Reshaping a nanobody against a bacterial GIY-YIG protein

The target was a bacterial GIY-YIG domain-containing protein: MTWYFYVVQTVKGALYAGITTNVRRRYHEHVTGSRKAAKFLRANPPSKLVFKCRIGSRSLALKVEYRFKRLPKRSKEAIIRTGVLHFDRKSGEIQQ

The starting nanobody was: DVQLVESGGGLVQAGGSLGLSCAASGTISNVDAAGWYRQAPGKQREMVATSRKGGPPKYADSAKGRFTISRDNAKNTVYLQMNSLKPEDTAVYYCNYLIERYSVYLEAYWGQGTQVTVSS

Every structure and outcome described here is a computed prediction, and none was checked by experiment.

The first design combined V104P and E107M in the binder's CDR3 loop (numbered sequentially along the chain). Val104 had rested against target Lys52, and Glu107 against target Lys48. Relative to the start, the pair strengthened the predicted interaction and became the parent, the design on which further replacements were made. Both new residues kept those partners, while binder Arg52 gained a hydrogen bond to target His28 and CDR3 added packing against target Leu49 and Val50. Proline may have steadied the loop, though the replacements were not tested separately.

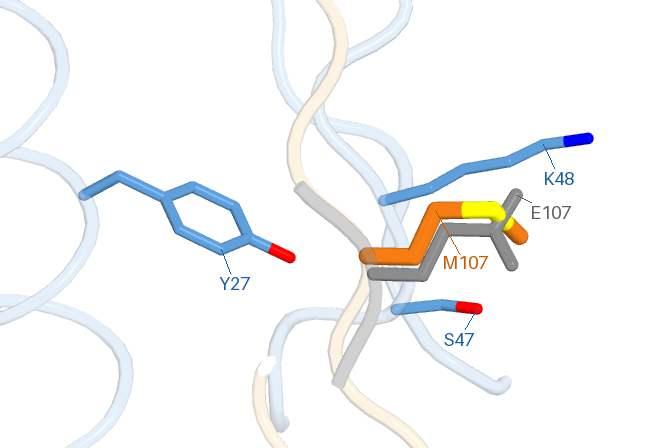
E107M near target Tyr27, Ser47 and Lys48, with the old side chain gray, the new one orange and target residues blue. Dashes in these pictures mark polar contacts in a single prediction; a bond that most other predictions lack is treated as absent in the text.

Next came P104V with Y105G. Binder Pro104 had touched target Lys52, while Tyr105 had lain against target Leu49 and Val50, hydrogen bonding to the latter's backbone. Put simply, this binder was predicted to stick less tightly. Val104 only grazed the target, Gly105 made no lasting contact, and hydrogen bonds to target His28 disappeared. Removing proline while adding glycine may have left the loop too flexible.

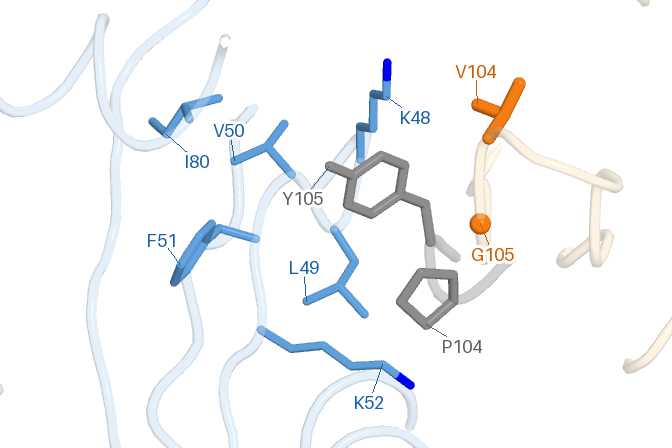
Y105G and P104V beside the target stretch from Lys48 to Lys52.

A108N changed a CDR3 alanine that nestled against target Ser47 and used its backbone to hydrogen bond with target Ser47 and Tyr27. The replacement made modelled binding far worse. The binder could not be placed reliably, so its new contacts were unknown. A polar amide may be a poor match for this partly hydrophobic spot.

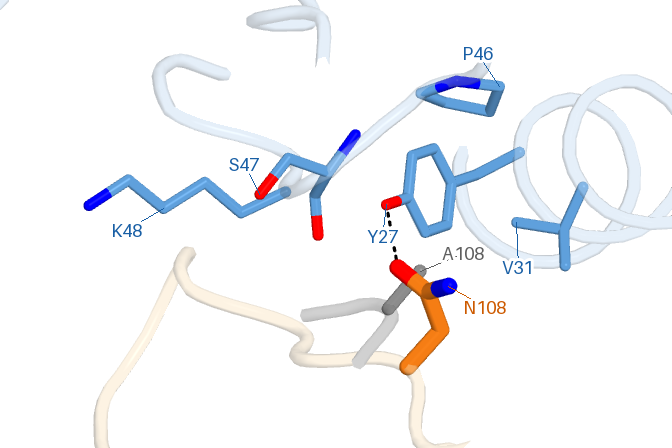
A108N among target Tyr27, Val31 and Ser47.

E100W replaced the CDR3 glutamate that formed a salt bridge with target Arg24. Compared with the parent, the predicted interaction was weaker. Trp100 leaned against Arg24, while binder Arg52 lost its hydrogen bond to target His28 and sat near Arg24's like charge. A bulky ring probably suited the target arginine less than a polar partner did.

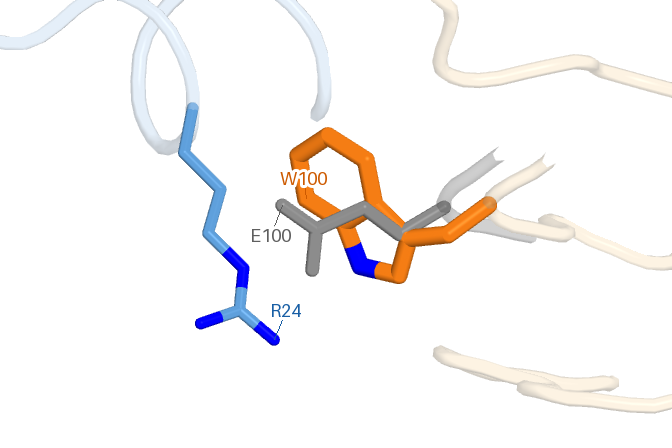
E100W next to target Arg24.

A33M lengthened a CDR1 residue that had made no consistent contact with the target. The binder was expected to stick more tightly, and it became the parent. Met33 reached target Thr32, suggesting that its long, flexible side chain bridged a gap that alanine could not.

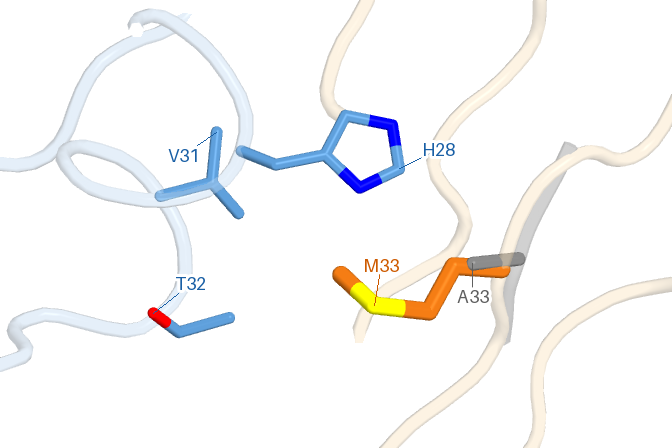
A33M with target His28, Val31 and Thr32.

A108V returned to the binder alanine that lay against target Ser47 and paired with its backbone. The design was predicted to bind about the same, and the parent stayed. Val108 kept the backbone bond and added contacts with target Tyr27 and Val31, while binder Leu106 lost touch with target Arg24. Since valine fitted, asparagine's problem was probably polarity or shape more than size.

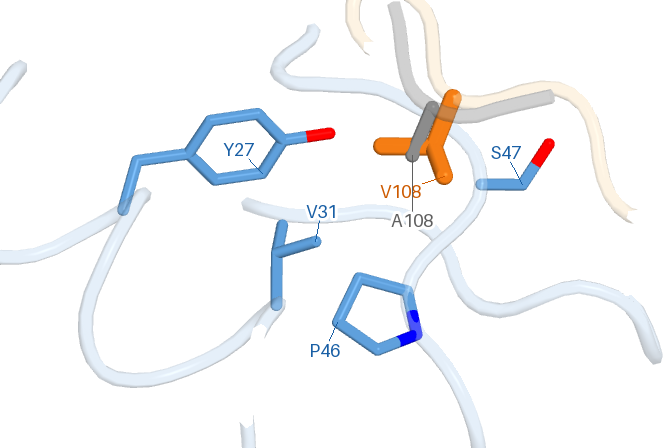
A108V with target Tyr27, Val31, Pro46 and Ser47.

L98P and E100R came together in CDR3, where Leu98 had touched target Tyr27 and His28, and Glu100 had paired with target Arg24. Relative to the parent, the computed interaction was far weaker, and no dependable bound arrangement emerged. Proline could have distorted the backbone, arginine could have repelled Arg24, or both.

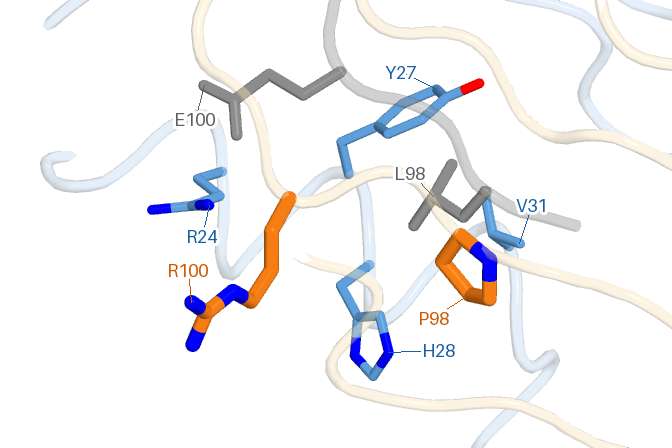
L98P and E100R near target Arg24, Tyr27, His28 and Val31.

L98V shortened that same binder leucine beside target Tyr27 and His28. This made for a tighter predicted grip, and the replacement was carried forward. Val98 kept both partners and added target Val31, which binder Met33 now reached too. The compact side chain may have let the surfaces settle together, although CDR3 both gained and lost contacts elsewhere.

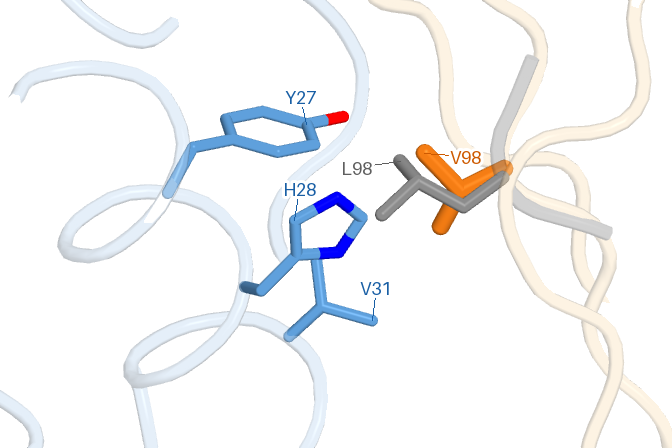
L98V facing target Tyr27, His28 and Val31.

L106S altered a CDR3 leucine that sat among target Arg24, Tyr27 and Leu49 and shared a backbone hydrogen bond with Leu49. The nanobody was predicted to bind far worse. Ser106 retained the backbone bond and the Tyr27 contact but lost the other packing. Backbone pairing apparently needed the support of a sizeable hydrophobic side chain here.

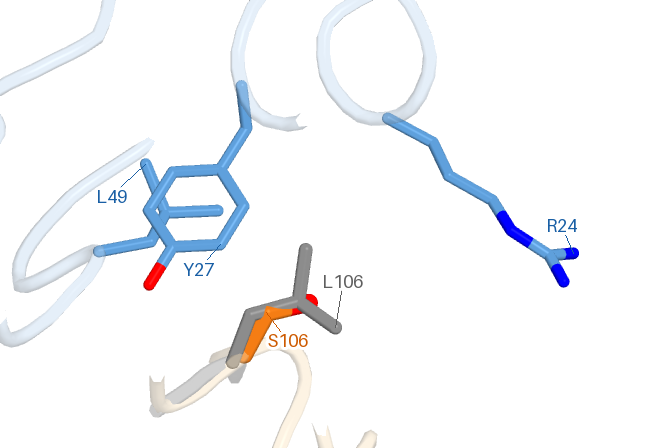
L106S amid target Arg24, Tyr27 and Leu49.

D32K was paired with L106F. In CDR1, Asp32 had formed a salt bridge with target Arg24 and a hydrogen bond with target His28, while binder Leu106 had contacted target Arg24, Tyr27 and Leu49. Against the parent, the modelled interaction weakened. Phe106 kept leucine's contacts and added His28, but Lys32 only brushed that histidine and made neither polar bond. A positive charge near Arg24 was a plausible cause, though crowding by phenylalanine could not be excluded.

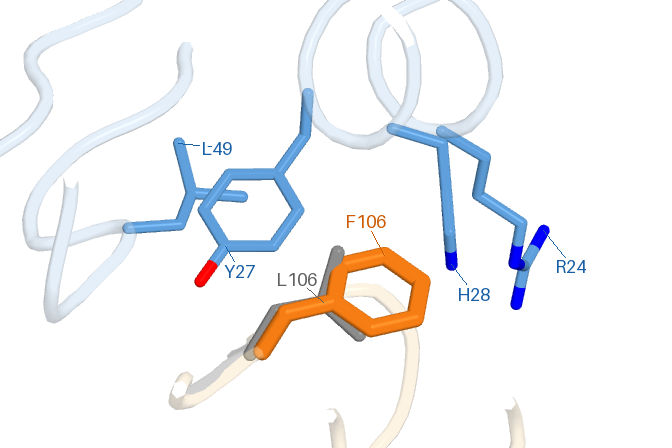
L106F surrounded by target Arg24, Tyr27, His28 and Leu49.

Another design joined A34V in CDR1 with M107V in CDR3. Ala34 had no regular target partner, and Met107 had rested on target Lys48. This binder was predicted to hold on more tightly and became the parent. Val34 still made no steady contact, Val107 still met Lys48, and some packing on target Tyr27 and His28 was lost, so the contacts did not explain the gain.

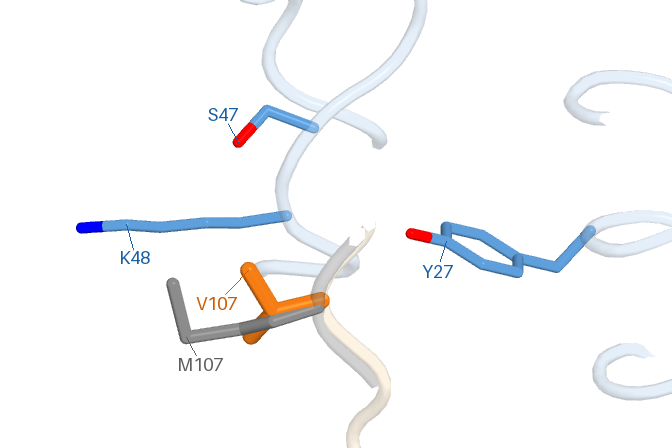
M107V alongside target Tyr27, Ser47 and Lys48.

D32S removed the charge from the binder aspartate that engaged target Arg24 and His28. Predicted binding was essentially no different, and the parent was kept. Ser32 gave up the salt bridge but preserved the hydrogen bond to His28, and other binder residues added packing on target Tyr27 and Val31. The negative charge therefore seemed dispensable.

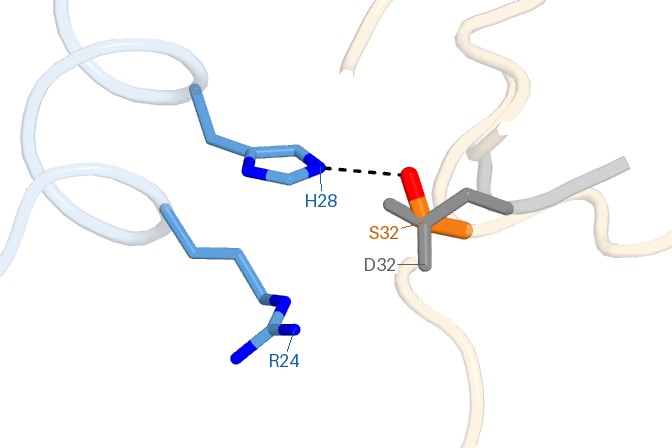
D32S opposite target Arg24 and His28.

R52L replaced a CDR2 arginine that lay against target His28, close to the positive charge of target Arg24. The computed interaction was neither clearly stronger nor weaker than that of the parent, which was retained. Leu52 scarcely reached His28, so any relief from charge repulsion may have been offset by lost packing.

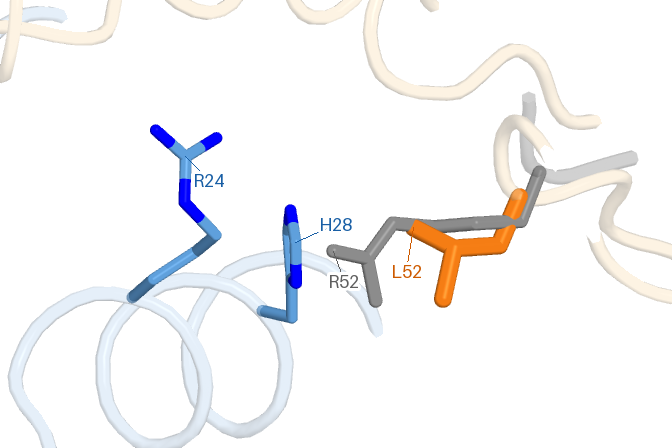
R52L near target Arg24 and His28.

R52E changed the same binder arginine, this time alongside Y105G, whose tyrosine had covered target Leu49 and Phe51. The binder was expected to stick much as before, and neither replacement was kept. Glu52 touched target His28, Gly105 hardly met Leu49, and binder Pro104 picked up target Val50. Glycine may have been tolerable because proline still braced the loop, or the charge reversal may have masked a cost.

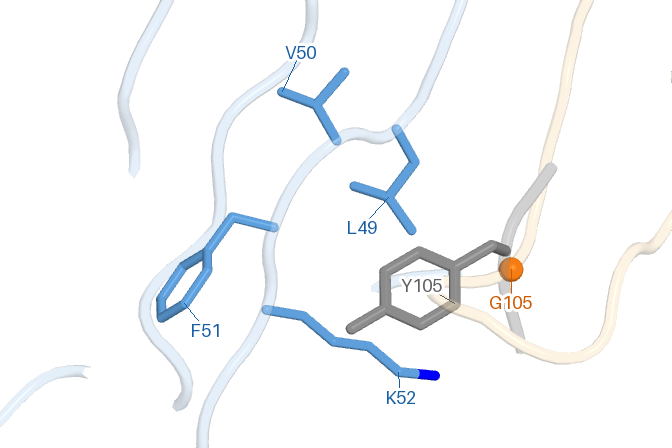
Y105G beside target Leu49, Val50, Phe51 and Lys52.

N96R and V107F enlarged two CDR3 residues. Asn96 had only skimmed target Val31, and Val107 had leaned on target Lys48. Together they made predicted binding far worse, leaving no trustworthy model of the complex. Either larger side chain might have crowded the interface, and arginine might also have brought a charge too near hydrophobic Val31.

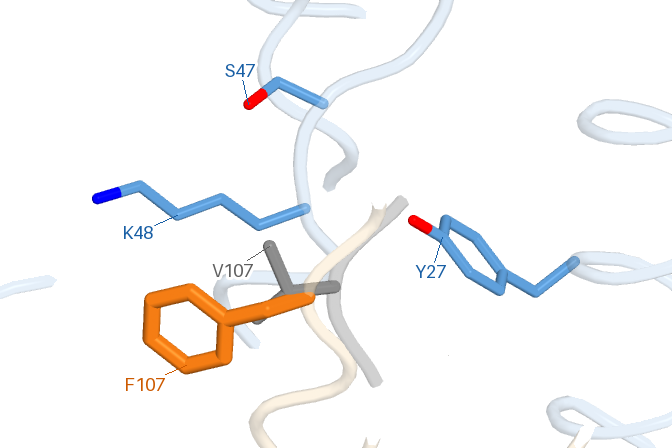
V107F near target Tyr27, Ser47 and Lys48.

E100Q swapped the binder glutamate paired with target Arg24 for its neutral amide counterpart. Relative to the parent, the predicted interaction was about as strong, and glutamate stayed. Gln100 hydrogen bonded to Arg24, and CDR3 gained contacts with target Lys48 and Leu49. A polar partner for the arginine appeared sufficient, even without a charge.

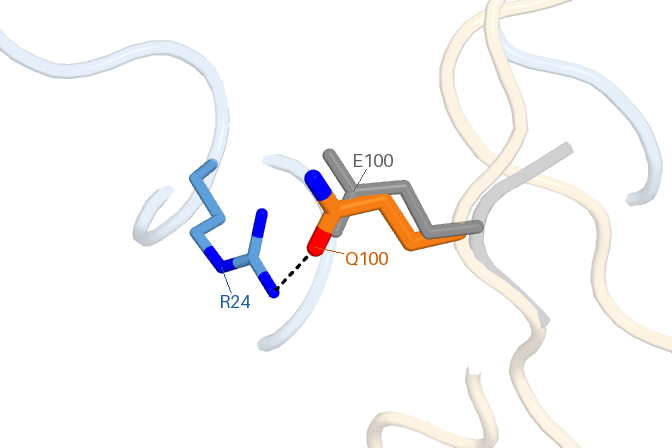
E100Q beside target Arg24.

The best design carried A33M, A34V, L98V, V104P and E107V, and was predicted to bind far better than the start, with a confidently modelled interface: DVQLVESGGGLVQAGGSLGLSCAASGTISNVDMVGWYRQAPGKQREMVATSRKGGPPKYADSAKGRFTISRDNAKNTVYLQMNSLKPEDTAVYYCNYVIERYSPYLVAYWGQGTQVTVSS

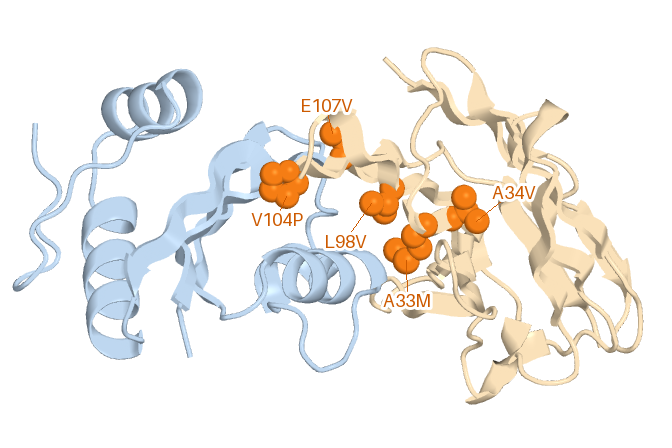
The final complex, with the target pale blue, the binder pale orange and side chains that differ from the start as orange spheres.

Overall, the predictions favored a binder whose CDR3 backbone paired with target Leu49 and Ser47 through positions 106 and 108. They preferred hydrophobic leucine at 106 and a small nonpolar residue, alanine or valine, at 108. Against the target helix bearing His28, Val31 and Thr32, a long methionine at binder position 33 and a compact valine at 98 each helped. Binder Pro104, Val34 and Val107 arrived in paired replacements, so their individual worth remained uncertain.

Near target Arg24 and His28, the predictions favored acidic or neutral hydrogen-bonding side chains at binder positions 32 and 100, while position 52 was tolerant. The binder's framework also contributed, though it was never varied: Tyr37 and Trp110 supplied aromatic packing, Gln44 hydrogen bonded to target Arg42, and Arg45 to the target backbone.

The predictions argued against serine at binder position 106, asparagine at 108 and tryptophan at 100. With less certainty, because they came in pairs, they also disfavored positive charge at 32 or 100, proline at 98, bulky residues at 96 and 107, and glycine at 105 without proline beside it.